Scientist: The target is a bacterial DUF7718 domain-containing protein: MREIEYLVYLSPEMEDRLRVSALQEQGSILGFVVQYEAFLKGEWRPIVRYDTAHGFSHRDRIRPSGVMEKQPLFFDSYNLALTHASLDLKANWASYRDAYEQEMKE

The starting antibody Fv, numbered sequentially along each chain, is: VH: EVQLVQSGGGLVQPGRSLRLSCTASGFTFSNHRMSWVRQAPGKGLEWVGFIRSKAYGSTTEYAASVKGRFTISRDDSKSIAYLQMNSLKTEDTAVYYCTRTFSGFDYWGQGTLVTVSS VL: DVVMTQSPLSLPVTPGEPASISCRSSQSPLNLIGLNGLDWYLQKPGQSPQLLIYLVSERFSGVPDRFSGSGSGTDFTLKISRVEAEDVGVYYCMQSTDDDVDTFGPGTKVDIK

A model of the two together, with the target as the first chain:
Amino acid sequence: MREIEYLVYLSPEMEDRLRVSALQEQGSILGFVVQYEAFLKGEWRPIVRYDTAHGFSHRDRIRPSGVMEKQPLFFDSYNLALTHASLDLKANWASYRDAYEQEMKE
Amino acid sequence: EVQLVQSGGGLVQPGRSLRLSCTASGFTFSNHRMSWVRQAPGKGLEWVGFIRSKAYGSTTEYAASVKGRFTISRDDSKSIAYLQMNSLKTEDTAVYYCTRTFSGFDYWGQGTLVTVSS
Amino acid sequence: DVVMTQSPLSLPVTPGEPASISCRSSQSPLNLIGLNGLDWYLQKPGQSPQLLIYLVSERFSGVPDRFSGSGSGTDFTLKISRVEAEDVGVYYCMQSTDDDVDTFGPGTKVDIK
């Protein structure tokens, strides 16, 4: 059984990152958290989180107010859900950040 | 600031025991795996073992060279990791480092010399 | 068991010139989430080791950008674009993907010629 724990930076300024936490055993992901974080107004803020809390995969969009918008995900395995989460956040972190920052102004 | 301050160590005879301590500050200790790494005089780094975070049951893994003789433990209330070394051999002579594990071994203690000699 | 090798084992350098260190693992450090658990550490004379690079190419906080890592499969490289006097010491690669075991390479001693 191997824990996976990393920060993966997404921008040259080192102000956008993924926090990755997963547990693997014998070729299977038993659970995970993949969270996009941005450095905004002097602190790291969680923006989007994919995790397997409550026994199923879901995505939380975390608003500046702290309100969470939860979306269940339906994949055949946590391996597939984790792959989706990583691809989504690596491709779309800037859009998630822009939406979050716009809401901070409001 | 993250700090790992080590204590213990010294000169001991073969077959005896010694306990090293690693006191952590500047982070939530219970959330992190802690590792021990040693370096024999004039040699390279050798991984000794680790203890998983509380969330993973604080379970341990060891290098084959120390398994059955060394025990890693943690006291999360005091933020201390321990290395209990039993049945010490002359080949255990080394500087012992504790290190935090997150995105690699990101912070290291200052090292503690253990000398095993008659 | 994973075996790590490094080349060269000793590397004399001239300040201002580039340096390159190779690391090879006996099996790929690629994990199930598509990340390579391959790190680089520097131990300066008389000091504890310090993390330079993790996940092949991620620079740790405070590490100058003259340090870079690359590689895939079983072959990995640390480069120093312009060596400075403070860069002397022993460089270690390490793999952390093997179940329940972390493995260091033998080290590469970098010294001013």
């Amino acid at each position: 059984m191997r824990e996976i724990e990393y920060l993966v930076y997404l921008s040259p300024e080192m102000e956008d990152r993924l926090r990755v936490s997963a547990l693997q055993e014998q070729g299977s992901i038993l659970g995970f958290v993949v969270q996009y974080e941005a450095f905004l107004k002097g602190e790291w803020r969680p923006i989007v989180r994919y995790d397997t809390a409550h026994g199923f995969s879901h995505r939380d969009r975390i608003r500046p107010s702290g309100v969470m918008e939860k979306q269940p995900l339906f994949f055949d395995s946590y391996n597939l859900a984790l792959t989706h989460a990583s691809l989504d956040l690596k491709a779309n972190w800037a859009s998630y950040r822009d939406a979050y920052e716009q809401e901070m102004k409001e | 600031e993250v700090q790992l301050v080590q204590s213990g160590g010294g000169l001991v005879q073969p077959g005896r025991s010694l306990r090293l301590s690693c006191t952590a500050s500047g982070f939530t200790f219970s959330n992190h795996r802690m590792s021990w790494v040693r370096q024999a005089p004039g040699k390279g780094l050798e991984w000794v073992g680790f203890i998983r975070s509380k969330a993973y049951g604080s379970t341990t893994e060891y290098a084959a060279s120390v398994k059955g003789r060394f025990t890693i433990s943690r006291d999360d209330s005091k933020s201390i990791a321990y290395l209990q070394m039993n049945s010490l051999k002359t080949e255990d002579t080394a500087v012992y480092y504790c290190t935090r594990t997150f995105s690699g071994f990101d912070y290291w203690g200052q090292g503690t010399l253990v000398t095993v000699s008659s | 068991d994973v075996v790590m090798t490094q080349s060269p084992l000793s590397l004399p350098v001239t300040p201002g010139e580039p340096a390159s260190i190779s690391c090879r693992s006996s099996q790929s450090p690629l994990n199930l989430i598509g990340l390579n658990g391959l790190d680089w550490y520097l131990q300066k004379p008389g000091q504890s080791p310090q993390l330079l690079i993790y996940l092949v190419s991620e620079r740790f906080s405070g590490v100058p950008d003259r340090f870079s890592g690359s590689g895939s499969g079983t072959d990995f490289t640390l480069k120093i674009s312009r060596v400075e006097a403070e860069d002397v010491g022993v460089y270690y690669c390490m793999q952390s993907t093997d179940d329940d075991v972390d493995t260091f390479g033998p080290g590469t001693k970098v010294d001013i010629k």

Colleague: All structures and outcomes here are computed predictions, with no lab measurement behind them.

Scientist: What does VL Ile33Leu/Asp102Thr do to the interaction?

Colleague: It loosens it greatly in the prediction, leaving no reliable pose. VL Ile33 in CDR-L1 rests against target Ile4 and Leu82, and VL Asp102 in CDR-L3 forms a salt bridge with target Arg2. Threonine cannot supply that charge, though either edit could be responsible.

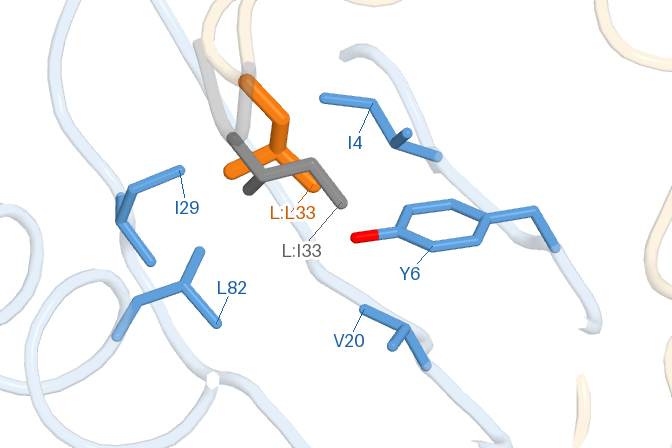
VL Ile33Leu near target Ile4 and Leu82, with old side chains gray, new ones orange and target residues blue. Here and below, any dashes link polar atoms that lie close in one sampled model; the discussion ignores those that don't recur across predictions.

Scientist: Could VL Ile33Met/Asp99Tyr give a tighter hold?

Colleague: No, a far looser one is predicted, with no dependable placement. Methionine gives up isoleucine's branched shape, and tyrosine adds bulk where VL Asp99 only grazes target Arg2 and Gln24.

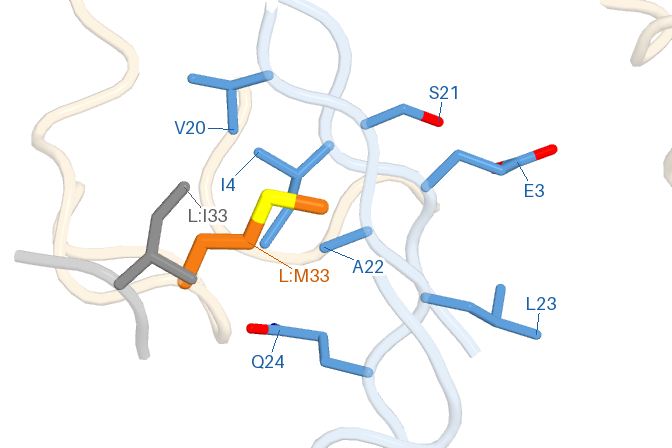
VL Ile33Met, overlaid on the earlier pose, near target Ile4, Val20 and Ala22.

Scientist: Is binding worse or better with VH Gly104Gln/VL Leu55Trp/Asp99Glu?

Colleague: Much worse, as modelled, and the pose is uncertain. VH Gly104 in CDR-H3 and VL Leu55 in CDR-L2 both border target Tyr6, so enlarging them may crowd it.

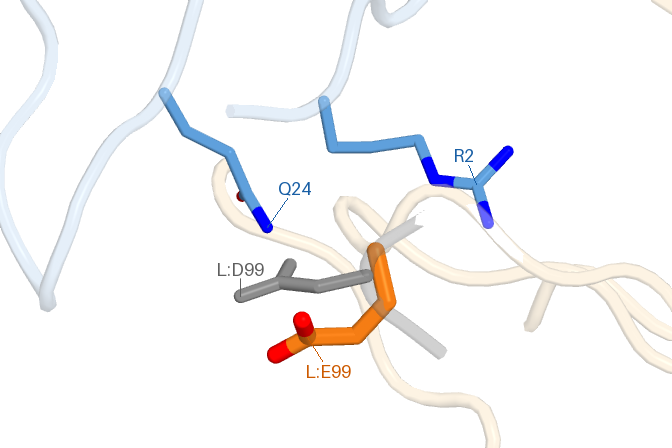
VL Asp99Glu, overlaid on the earlier pose, near target Arg2 and Gln24.

Scientist: Does VL Leu32Val/Tyr54His/Thr97Arg damage the interface?

Colleague: Yes, predicted binding suffers badly, and no clear pose emerges. Smaller residues replace VL Leu32, against target Gln24 and Gly27 through Ile29, and framework VL Tyr54, against target Tyr6 and Leu7. The new arginine might also repel target Arg2.

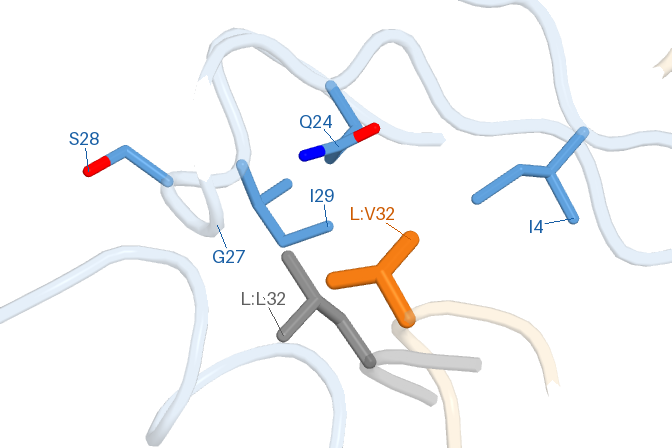
VL Leu32Val near target Gln24, Gly27, Ser28 and Ile29.

Scientist: How does VH Ser103Asn/VL Glu58Gln affect the interaction?

Colleague: It is predicted to tighten it, and this becomes the current lead. VH Asn103 keeps serine's hydrogen bonds to the backbone of target Glu5 and Leu7. VL Gln58, where glutamate hardly made contact, lies against target Val8 and bonds to the Tyr9 backbone. That longer grip on the strand plausibly explains the gain.

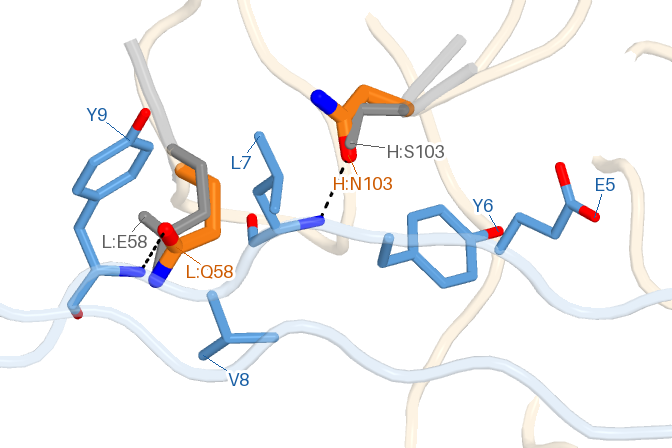
VH Ser103Asn/VL Glu58Gln along target Glu5 through Tyr9.

Scientist: Might VH Gly104Asn/VL Ile33Leu/Leu55Phe strengthen the hold?

Colleague: No, the modelled hold is far looser, without a trustworthy pose. Both neighbours of target Tyr6 grow again, and VL position 33 changes shape against target Ile4, Ile29 and Leu82. Their effects can't be separated.

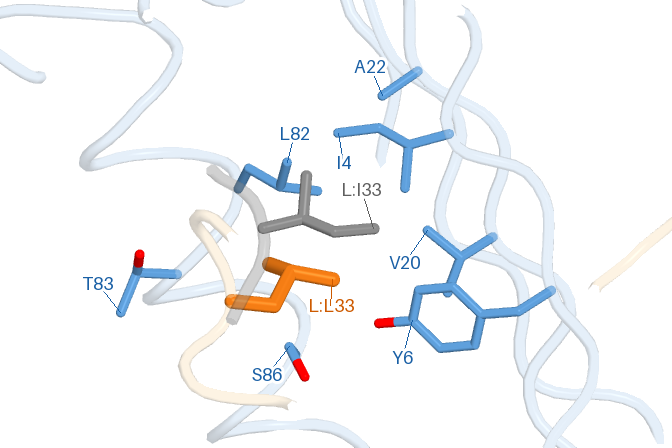
VL Ile33Leu near target Ile4, Tyr6 and Leu82.

Scientist: Is binding better or worse with VL Thr97Gly/Asp100Asn?

Colleague: Neither; the prediction is about the same, so the current lead stays. Both CDR-L3 residues had only glancing contacts. VL Asn100 and Asp99 gain hydrogen bonds to the backbone of target Met1 and Gln26, respectively, without evident benefit.

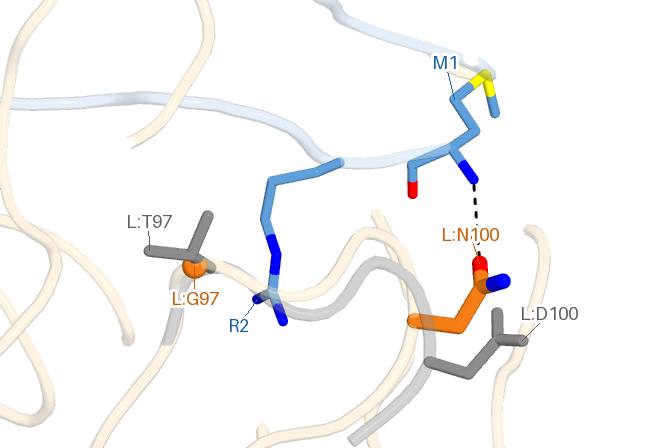
VL Thr97Gly/Asp100Asn near target Met1 and Arg2.

Scientist: Would VH Gly104Leu/VL Asp99Glu harm the interface?

Colleague: Yes, predicted binding suffers. VH Leu104 presses against target Tyr6, and VL Glu99 adds bonds to the backbone of target Gln26 and Gly27. But VH Asn103 loses its bonds to target Glu5 and Leu7, and VH Phe102 leaves Leu7. Extra bulk may push CDR-H3 off the strand.

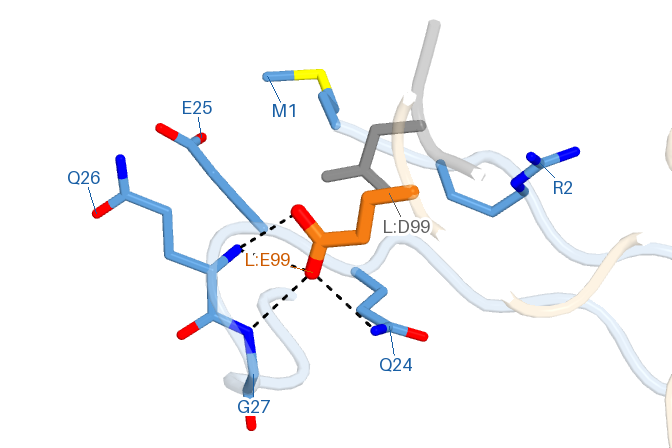
VL Asp99Glu near target Arg2 and Gln24 through Gly27.

Scientist: What does VL Leu32Ile/Asp100Asn do?

Colleague: It loosens the computed interaction. VL Ile32 touches the same residues as leucine but loses the hydrogen bond from its backbone to target Gln24, which may be the cost. VL Asn100 remains peripheral.

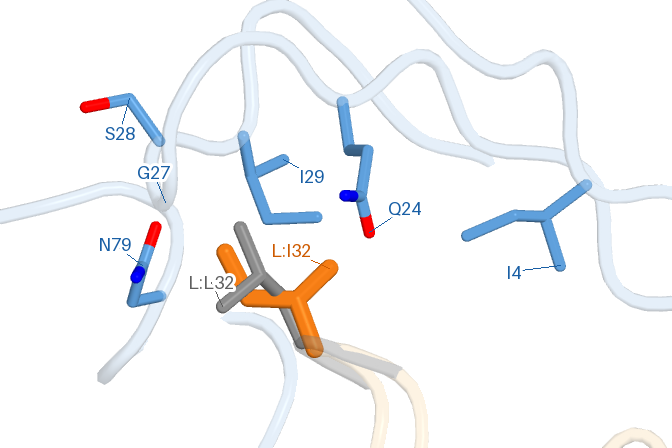
VL Leu32Ile near target Gln24, Gly27, Ser28 and Ile29.

Scientist: Could VH Tyr56Trp/Asn103Phe/Gly104Ile tighten the hold?

Colleague: No, it is predicted to be far looser, with no settled pose. VH Tyr56 in CDR-H2 already fits against target Glu3 and Leu23, and two bulky residues in CDR-H3 could disrupt its backbone pairing with the target.

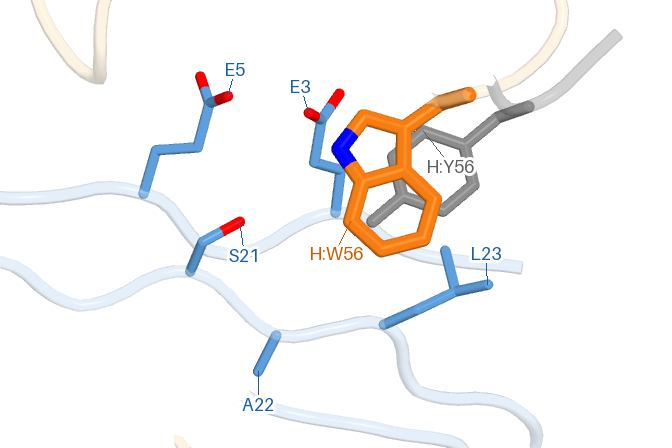
VH Tyr56Trp near target Glu3 and Leu23.

Scientist: Is binding worse or better with VH Tyr56Phe/VL Asp102Lys?

Colleague: Far worse in the prediction, and the placement is unreliable. Phenylalanine only removes a hydroxyl, whereas lysine turns the salt-bridge partner of target Arg2 into a like charge, making it the likelier cause.

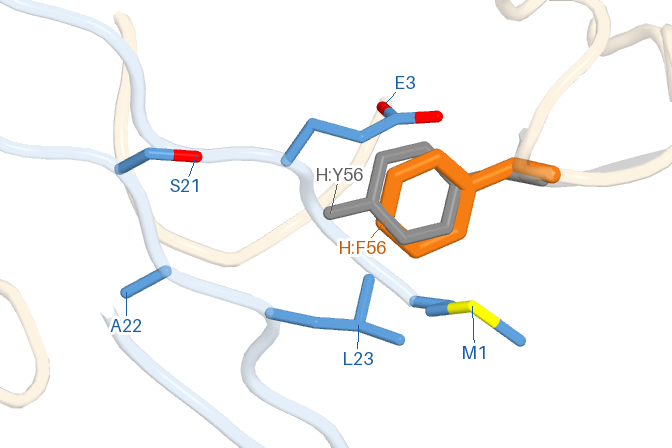
VH Tyr56Phe, overlaid on the earlier pose, near target Glu3 and Leu23.

Scientist: Does VL Ile33Asp/Tyr54Ile/Thr97Lys hurt the interface?

Colleague: Yes, modelled binding suffers greatly, with no convincing pose. Aspartate brings charge to a hydrophobic patch, isoleucine cannot make VL Tyr54's hydrogen bond to the target Leu7 backbone, and lysine adds positive charge near target Arg2. Any could contribute.

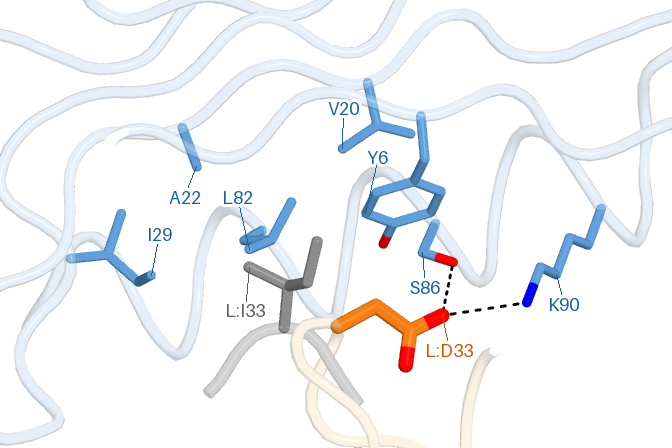
VL Ile33Asp near target Tyr6, Ile29 and Leu82.

Scientist: What happens to the interaction with VH Arg33Glu/Phe102Glu?

Colleague: It loosens sharply in the prediction, leaving the pose undefined. VH Arg33 in CDR-H1 pairs with target Glu3, despite nearby Arg2, and VH Phe102 covers target Glu5 and Leu7. Both new glutamates would probably face like charges.

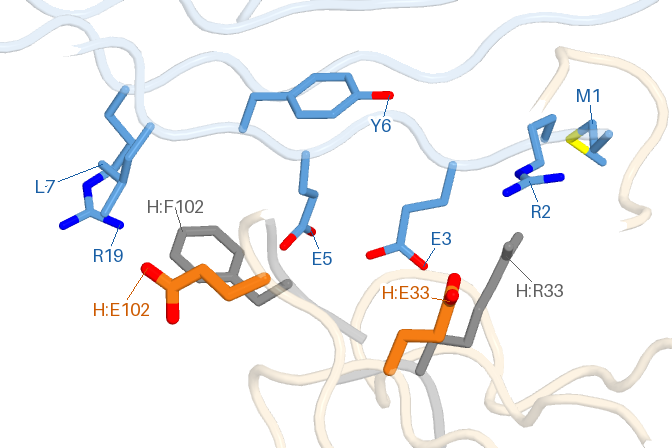
VH Arg33Glu/Phe102Glu near target Arg2, Glu3, Glu5 and Leu7.

Scientist: Could VL Asn31Glu/Leu32Ile/Thr97Gly give a firmer hold?

Colleague: Yes, a tighter hold is predicted, making this the current lead. CDR-L1 shifts: VL Glu31 leaves target Ile4 and takes over the backbone bond to Gln24. VL Ile32 moves onto target Ile4, Tyr6 and Leu82, while VL Ile33 reaches target Val8 and Ser86. VL Leu30 and the Gly97 backbone engage target Arg2. The shift may explain why Leu32Ile fares differently here.

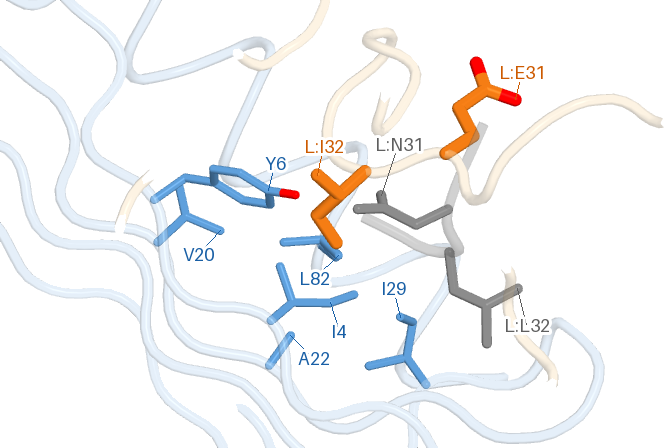
VL Asn31Glu/Leu32Ile near target Ile4, Tyr6 and Leu82, with the old binder overlaid on the new pose.

Scientist: Is binding better or worse with VL Val56Thr/Gly97Thr?

Colleague: Better, as computed, so this is now the current lead. VL position 56 makes no lasting contact, and the restored VL Thr97 keeps the backbone bond to target Arg2. VL Asp98 gains a backbone pairing with that arginine, but VL Ile32 and Asp100 lose some contacts, so the gain isn't clearly explained.

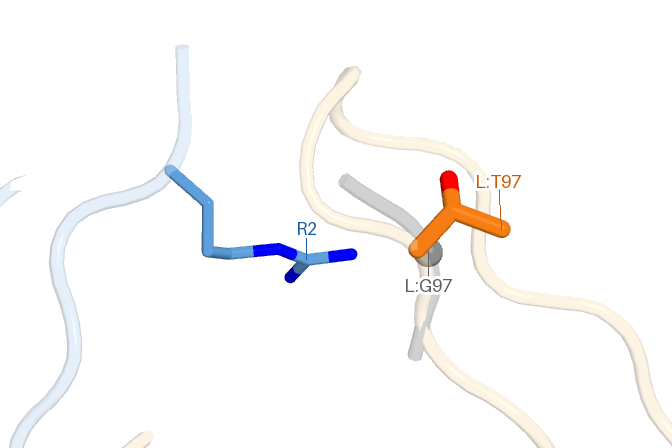
VL Gly97Thr beside target Arg2.

Scientist: Does VL Leu30Ser/Val101Leu damage the interface?

Colleague: Yes, predicted binding suffers heavily. VL Ser30 no longer rests against target Arg2, and VL Leu101 loses valine's backbone bond to it. VL Asp98's pairing and Asp100's salt bridge with Arg2 also go, suggesting that these contacts depend on one another.

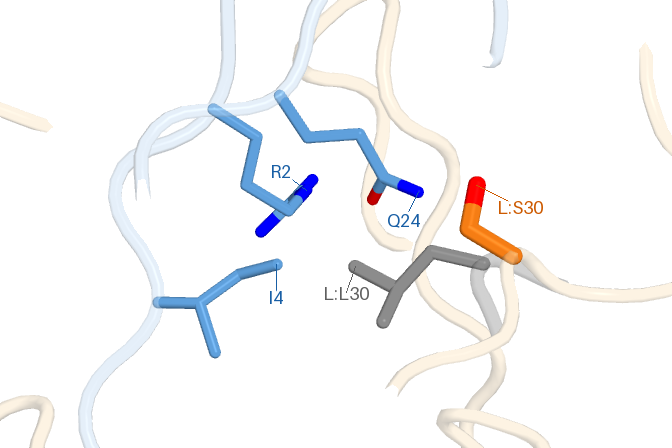
VL Leu30Ser near target Arg2, Ile4 and Gln24.

Scientist: Which design is best overall?

Colleague: The one carrying VH Ser103Asn/VL Asn31Glu/Leu32Ile/Val56Thr/Glu58Gln, with a confidently modelled interface and far better predicted binding than the start: VH: EVQLVQSGGGLVQPGRSLRLSCTASGFTFSNHRMSWVRQAPGKGLEWVGFIRSKAYGSTTEYAASVKGRFTISRDDSKSIAYLQMNSLKTEDTAVYYCTRTFNGFDYWGQGTLVTVSS VL: DVVMTQSPLSLPVTPGEPASISCRSSQSPLEIIGLNGLDWYLQKPGQSPQLLIYLTSQRFSGVPDRFSGSGSGTDFTLKISRVEAEDVGVYYCMQSTDDDVDTFGPGTKVDIK

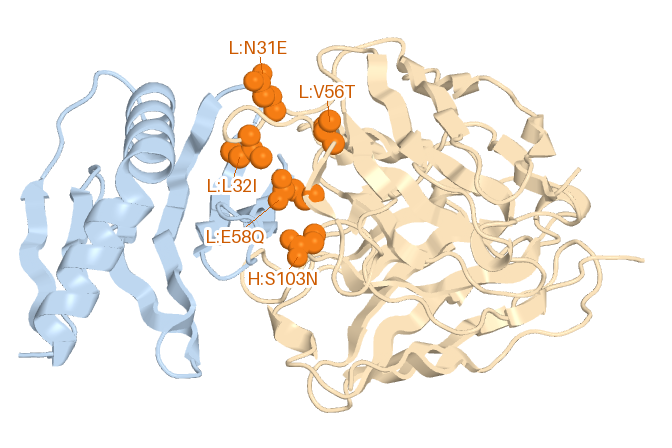
The final complex, with the target pale blue, the binder pale orange and changed side chains as orange spheres.

Scientist: What does this target want from a binder?

Colleague: The predictions favor a grip along its strand from Arg2 to Tyr9. Target Arg2 takes acidic VL Asp100 and Asp102, hydrophobic VL Leu30 and backbone bonds from CDR-L3. Target Glu3 takes basic VH Arg33 and Arg52, plus aromatic VH Tyr56.

Further along, they favor aromatic VH Phe102 and VL Tyr54 at target Leu7, and neutral polar VH Asn103 and VL Gln58 bonding to the strand's backbone. Branched hydrophobic VL Ile32 and Ile33 together cover target Ile4, Tyr6, Val8 and the helix at Leu82.

They disfavor reversing the charges facing target Arg2 and Glu3, enlarging VH Gly104 or VL Leu55, and replacing VL Ile33 or Tyr54. These edits all came in combinations, so blame for any one remains an inference.